Designing a minibinder for an aromatic-ring-hydroxylating dioxygenase

How does a small helical protein grip a surface that is both greasy and charged? This site on an aromatic-ring-hydroxylating dioxygenase from Pseudomonadota mixes leucine, isoleucine and phenylalanine with several arginines, so a binder must cover hydrocarbon without stranding polar groups away from water. Nothing here has been tested at the bench: structures and binding outcomes alike are computed.

Target sequence: MTMNRAGVEDFLFYEAELLDAWETEQWATLYTEDALYEVTSPACEDPAGADARNTLFLISDRIDRIRGRATRLTKKTAHAEYPRSKTRHMITNVRVTGGEGDETKARANFAVFRTKEDTSTIYMGEALFTLVETANGVRIRHKRCTLDLNSLYNQGRLTIIL

Starting binder, 80 residues: GLLEEFLEALKKAMKKLGYSEAEIQLHVSFLEENYNIEDFEFAIEQLKSIFENKGIDDSYTIKKLYKLYKKLKEEEEKNQ

The predicted pose of the binder on its target:
């Protein structure tokens, strides 16, 4: 069955909790085998309708790359995040936008505050989700983050998972 | 080095497609700071698709990027 807003919020807050705790491999387990994790370029004029085959994306990961990115961030060779920055993933304005069967479509605003040494960066935008209820709990089939251009204060330092 | 050569070829390709300096810097910094070899491959695949969709034939640039990517991948594997 589709989820209500409170259930979606609880799940999205859990995802954010894992990311803020740097439990990236556990975060990756939230994704289905057919998942897609995307981050659009700020230059994308129609992020909701965009396709990575004709519009420049920063990230478009199937499950293998989702897992690879998560594992890489646990290693010292991920130099940009070693030692790890401090983050706060603020997830707000959650709305259920559709759903059928055990799929739920939702959207949220995000604001991720990242601080490392003397640098602070804010990444903000909209995240579109397709969530699915499974026997093992809620999972993410699709997450598309649209970054707002004006939120890249110190441009070019997207080294975390949104 | 190989990384600098890859990033310069990427910048040239993006300029040819009409991207702004800010957009180019965003993607260059993303690849440089993360240094995840799979992101380099994805960048090439995207550029190839965009060139094809716009009808721009720049197989030379795409081949150069793939050649540099393969060398970068080999060096990463040797450092494992």
């Amino acid at each position: 069955m589709t989820m209500n807003r409170a259930g979606v919020e609880d799940f999205l807050f859990y995802e954010a909790e894992l990311l803020d705790a740097w439990e990236t491999e556990q975060w990756a387990t939230l994704y289905t085998e057919d998942a897609l994790y995307e981050v659009t370029s700020p230059a994308c004029e129609d992020p909701a309708g965009a396709d990575a085959r004709n519009t420049l994306f920063l990230i478009s990961d199937r499950i293998d790359r989702i897992r690879g990115r998560a594992t890489r961030l646990t290693k010292k060779t991920a130099h940009a995040e070693y030692p790890r920055s401090k983050t706060r993933h603020m997830i707000t304005n959650v709305r259920v936008t559709g759903g059928e069967g055990d799929e739920t479509k939702a959207r949220a605003n995000f604001a991720v505050f990242r601080t490392k040494e003397d640098t602070s960066t804010i990444y903000m935008g909209e995240a579109l989700f397709t969530l699915v209820e499974t026997a093992n709990g809620v999972r993410i089939r699709h997450k598309r983050c649209t970054l707002d251009l004006n939120s890249l204060y110190n441009q070019g330092r997207l080294t975390i998972i949104l | 080095g190989l990384l600098e050569e890859f990033l310069e070829a990427l910048k040239k390709a993006m300029k040819k497609l009409g991207y702004s300096e800010a957009e180019i810097q965003l993607h260059v910094s993303f690849l440089e700071e993360n240094y995840n070899i799979e992101d380099f491959e994805f960048a090439i695949e995207q550029l190839k698709s965009i060139f094809e969709n716009k009808g721009i034939d720049d197989s030379y640039t795409i081949k150069k990027l793939y050649k540099l990517y393969k060398k970068l991948k080999e060096e990463e594997e040797k450092n494992q």

Every change is made in the binder, and each mutant is compared with the parent, the best design so far.

1. What happens on changing phenylalanine 30 to tyrosine? Result: Predicted binding is weaker, and the parent stays. In the binder's second helix, Phe30 rests against the target's Leu58, Ile59 and Leu158. Tyrosine hydrogen-bonds to target Arg69 but lets go of Leu158, while the backbone of binder Tyr35 loses its bond to target Arg72. The hydroxyl probably costs more in hydrophobic fit than its bond repays.

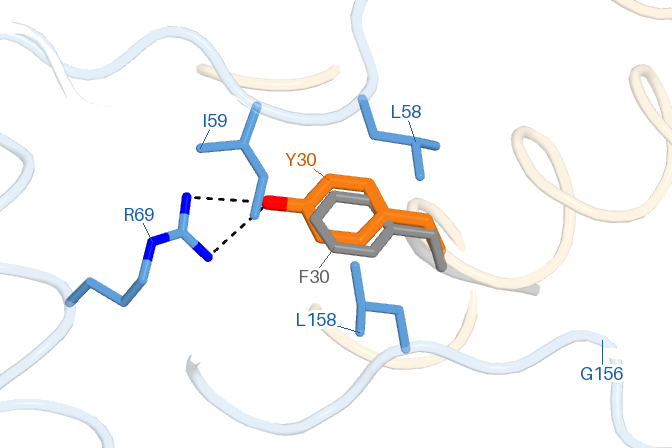
Phenylalanine 30 to tyrosine near target Leu58, Ile59, Arg69 and Leu158, with the old side chain gray, the new one orange and target residues blue. In every panel, a dashed line is a polar contact in that particular model; the discussion ignores those that don't recur across predictions.

2. How does glutamate 33 to methionine fare? Result: Predicted binding is about the same, so the change is dropped. Glu33, in the second helix, only grazes the target, whereas methionine lies against target Arg157. Binder Glu76 gains a salt bridge to target Arg72, but binder Asn34 loses its backbone bond to that arginine. These shifts may cancel.

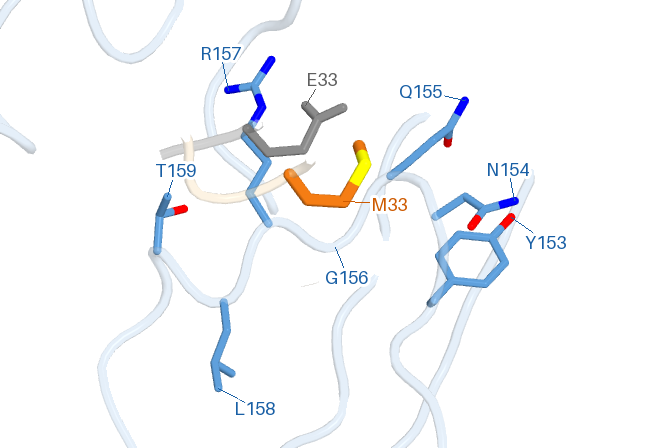
Glutamate 33 to methionine beside target Arg157, Leu158 and Thr159.

3. What comes of tyrosine 35 to arginine together with glutamate 41 to proline? Result: The predicted effect is neutral, and neither is kept. Loop position 35 gives up its backbone hydrogen bond to target Arg72, and position 41, in the third helix, loses a faint contact with target Arg65. Binder Asp39 gains a salt bridge to Arg65, which may compensate.

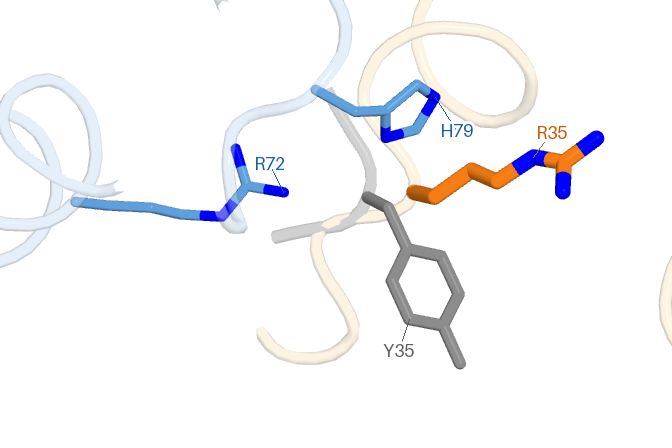
Tyrosine 35 to arginine near target Arg72 and His79.

4. What about glutamine 46 to arginine with serine 49 to tryptophan, both in the third helix? Result: The mutant underperforms in silico and is set aside. Gln46 touches target Leu56 and Phe57 and hydrogen-bonds to the Phe57 backbone; arginine keeps only the Leu56 contact. Tryptophan still leans on target Arg53 but lacks the serine's bond to its backbone. New bonds form elsewhere, to the Leu56 backbone, yet apparently do not make up the difference. Either change could be responsible.

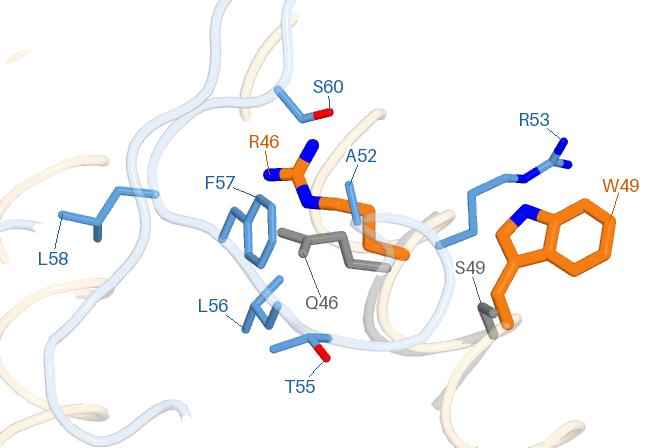
Glutamine 46 to arginine and serine 49 to tryptophan near target Arg53, Leu56 and Phe57.

5. Does it matter if glutamate 41 goes to leucine and glutamate 52 to lysine? Result: Predicted binding hardly moves, and the parent is retained. Glu41 only brushes target Arg65 and leucine makes no lasting contact, while position 52 stays clear of the target in both forms. These third-helix positions seem peripheral enough to tolerate the shift in charge.

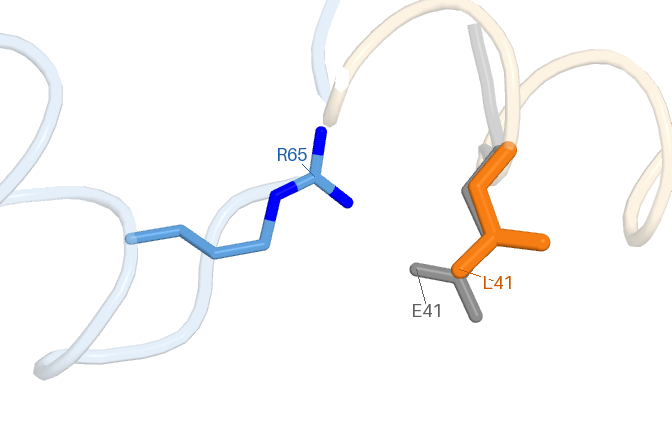
Glutamate 41 to leucine near target Arg65.

6. What does tyrosine 19 to phenylalanine do? Result: There is no clear predicted gain or loss, so tyrosine stays. From the loop between the binder's first two helices, either ring sits against target Leu56. The hydroxyl appears to contribute little.

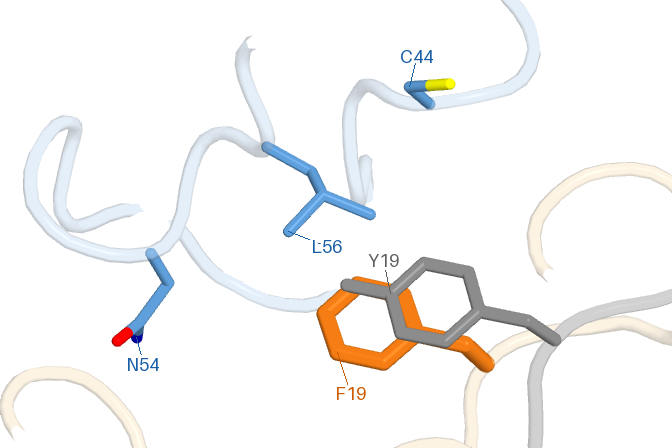
Tyrosine 19 to phenylalanine beside target Cys44, Asn54 and Leu56.

7. How do serine 29 to aspartate and asparagine 53 to lysine work together? Result: Predicted binding is stronger, and this mutant becomes the parent. Position 29, in the second helix, skims target Gly156 before and after. In the third helix, Asn53 skims target Arg53 and Asn54, and lysine only the latter. Elsewhere, binder Glu23 gains a salt bridge to target Arg53, while binder Asn34 and Ile50 lose contacts. The changed residues' own contacts do not explain the gain, and neither can be credited alone.

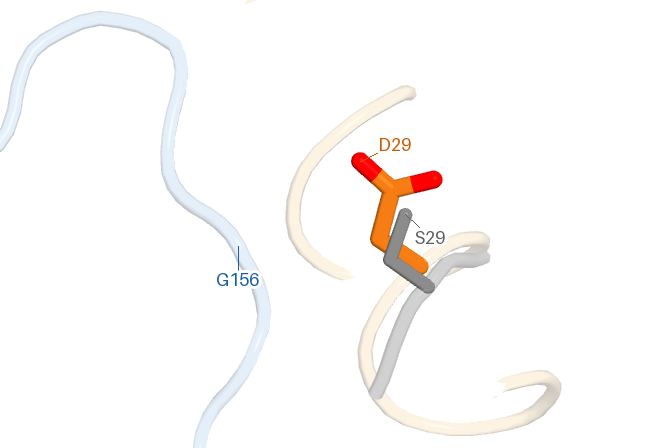
Serine 29 to aspartate next to target Gly156.

8. What follows from glycine 18 to serine? Result: The mutant ties with the parent in silico and is not kept. Neither residue at this loop position stays in touch with the target. The bridge between binder Glu23 and target Arg53 disappears, suggesting that it is dispensable.

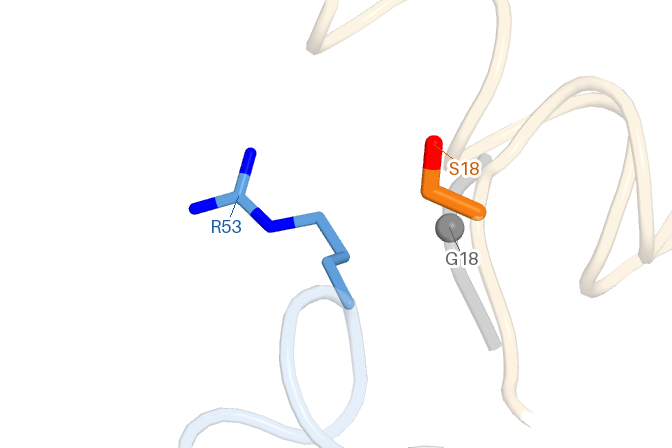
Glycine 18 to serine, shown with target Arg53.

9. What is the effect of histidine 27 to glutamine plus lysine 53 to glutamate? Result: A large predicted loss rules out the pair. His27, in the second helix, spans target Leu56 and Leu58, whereas glutamine reaches only Leu56. Binder Glu53 settles against target Arg53, but the salt bridges from binder Glu23 to target Arg53 and from binder Glu45 to target Arg65 vanish. Poorer coverage of the leucines and a rearranged charge network are both plausible causes.

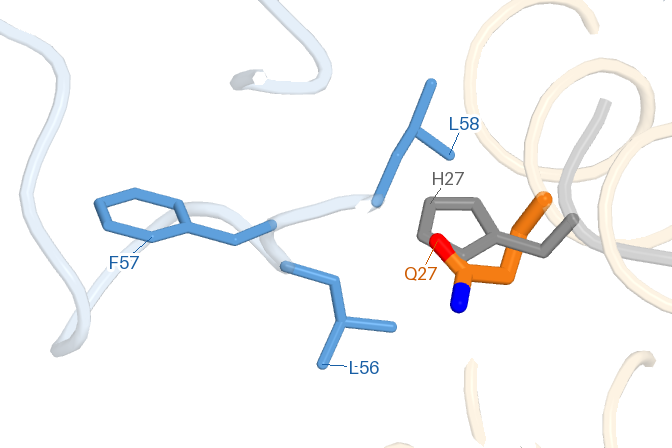
Histidine 27 to glutamine beside target Leu56, Phe57 and Leu58.

10. How does tyrosine 19 to arginine compare? Result: It outperforms the parent in silico and is carried forward. Arginine preserves the contact with target Leu56, as its hydrocarbon stem allows, and adds a hydrogen bond to the backbone of target Asn54. Binder Ile50 moves from Asn54 back onto Leu56, and binder Glu23 loses its salt bridge. Either the new bond or the repacking could underlie the gain.

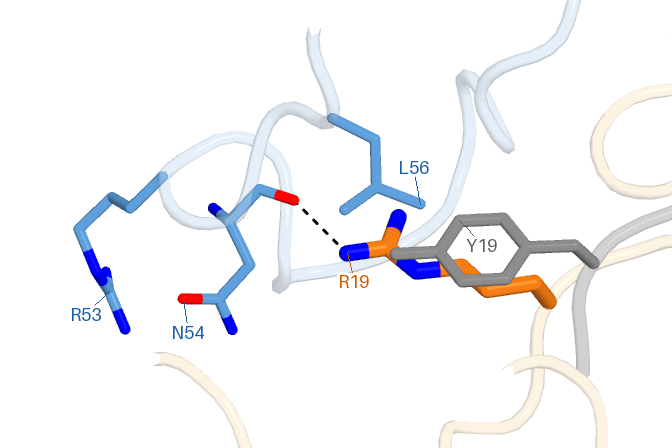
Tyrosine 19 to arginine near target Arg53, Asn54 and Leu56.

11. And arginine 19 to valine? Result: Predicted binding is essentially unchanged, so arginine remains. Valine touches target Leu56 but cannot make the bond to Asn54, while binder Glu23 and Asn34 pick up hydrogen bonds to target Ser41 and the Leu158 backbone. The arginine's bond is therefore not essential; what may count is meeting Leu56 without a bulky ring.

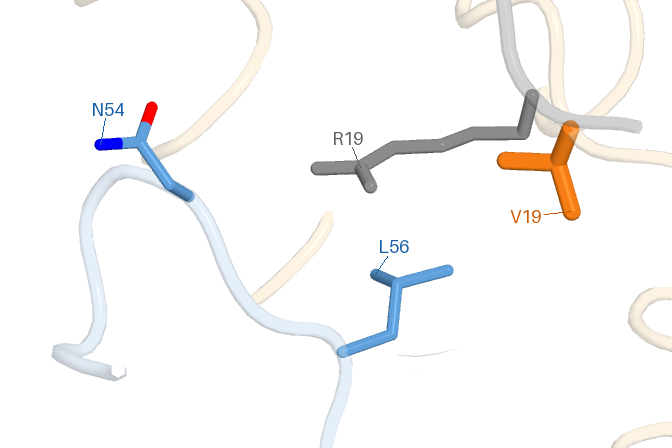
Arginine 19 to valine beside target Asn54 and Leu56.

12. What happens with glutamate 38 to glutamine? Result: The predicted effect is positive, giving a new parent. Early in the third helix, Glu38 lies against target Arg65 without forming a salt bridge. Glutamine keeps that contact and hydrogen-bonds to the Arg65 backbone. Its amide can donate a hydrogen bond, as a carboxylate cannot, which likely explains the benefit.

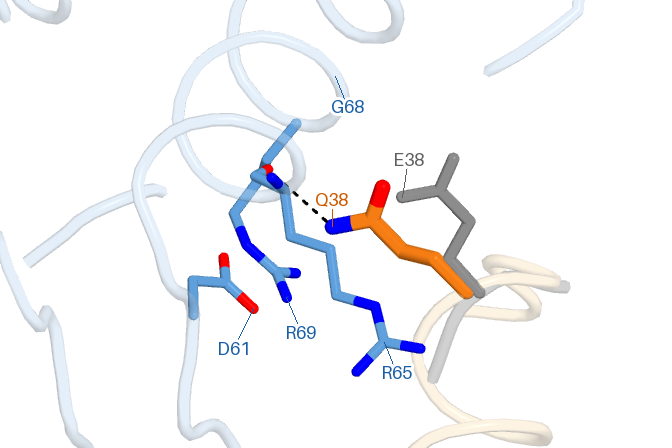
Glutamate 38 to glutamine among target Asp61, Arg65, Gly68 and Arg69.

13. What if arginine 19 returns to tyrosine while aspartate 39 goes to alanine? Result: Predicted binding is far weaker, and both changes are discarded. The mutant has no reliably placed complex, so its contacts cannot be read. In the parent, Arg19 engages target Asn54 and Leu56, and third-helix Asp39 forms a salt bridge with target Arg69, despite lying near target Asp61. Since earlier designs dock with Tyr19, losing that bridge is the likelier cause, though it is not tested alone.

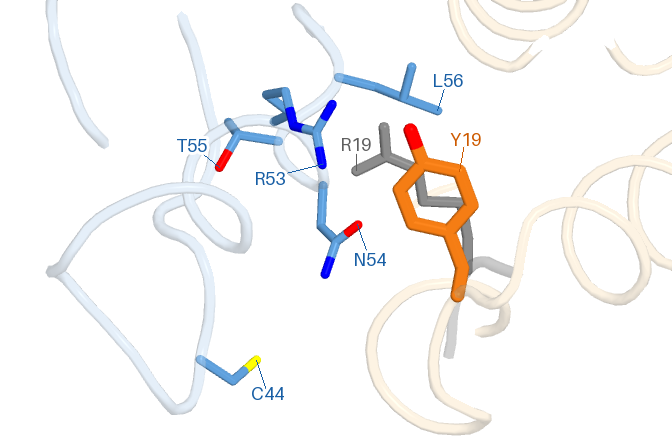
Arginine 19 to tyrosine near target Arg53, Asn54 and Leu56.

14. Where does arginine 19 to phenylalanine with glutamate 45 to lysine lead? Result: To a predicted loss, leaving the parent in place. Phenylalanine holds on to target Leu56 without the Asn54 bond, and binder Ile50 slips off Leu56. In the third helix, Glu45's salt bridge to target Arg65 gives way to two positive charges side by side. Both the returning ring and the repulsion may contribute.

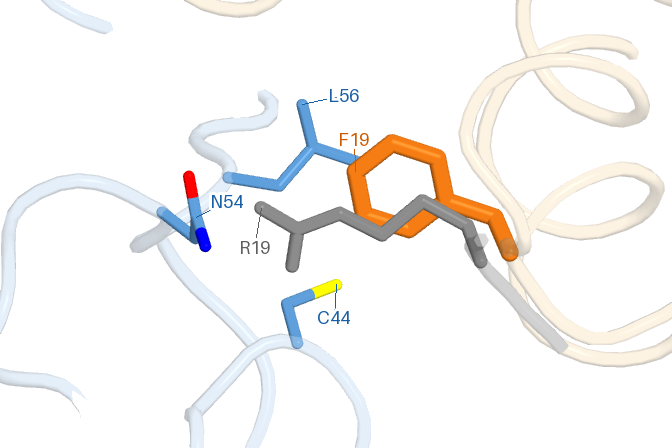
Arginine 19 to phenylalanine beside target Cys44, Asn54 and Leu56.

15. How does glutamate 23 to arginine turn out? Result: The predicted effect is strongly negative, and glutamate stays. Both side chains reach from the second helix to target Ala43, and arginine adds hydrogen bonds to target Ser41 and the Pro42 backbone. These contacts do not explain the loss. One possibility is that positive charge is unwelcome near target Arg53, a partner of Glu23 in an earlier parent.

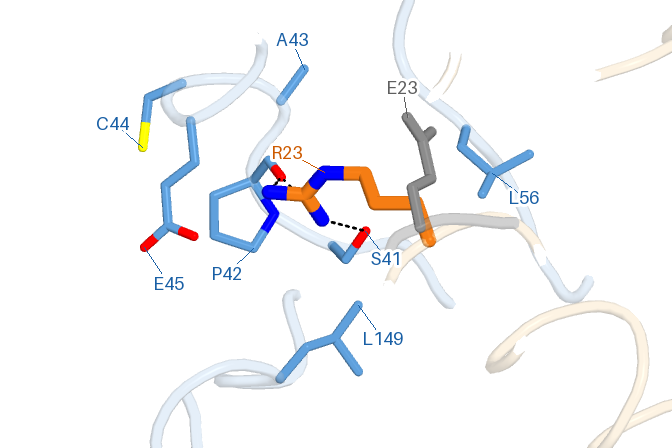
Glutamate 23 to arginine near target Ser41, Pro42 and Ala43.

The best design is mutant 12, which combines tyrosine 19 to arginine, serine 29 to aspartate, glutamate 38 to glutamine and asparagine 53 to lysine. Its predicted binding is far stronger than that of the starting design, and its interface is modelled with confidence.

Final sequence: GLLEEFLEALKKAMKKLGRSEAEIQLHVDFLEENYNIQDFEFAIEQLKSIFEKKGIDDSYTIKKLYKLYKKLKEEEEKNQ

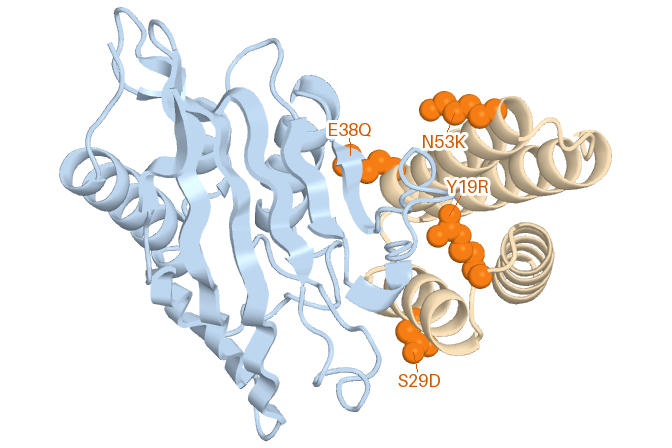
The whole final complex, with the target pale blue, the binder pale orange and side chains that differ from the start as orange spheres.

What does this target want from a binder? The predictions favor close cover of its hydrophobic stretch from Leu56 to Ile59, along with Leu158, supplied here by binder Leu26, His27, Phe30, Phe42 and Ile50. At binder position 19, arginine or valine appears to suit target Leu56 better than an aromatic ring. Around this core, they favor glutamines at binder positions 38 and 46 that bond to the target's backbone, and acids at 39 and 45 facing target Arg69 and Arg65. Binder Asp29 and Lys53 are supported only as a pair.

The predictions argue against a hydroxyl on the ring at binder position 30 and, strongly, against arginine at 23. Less certainly, because these changes come in pairs, they discourage replacing His27, removing the acids at 39 and 45, or enlarging 46 and 49. An added hydrogen bond alone is no guarantee of a predicted gain.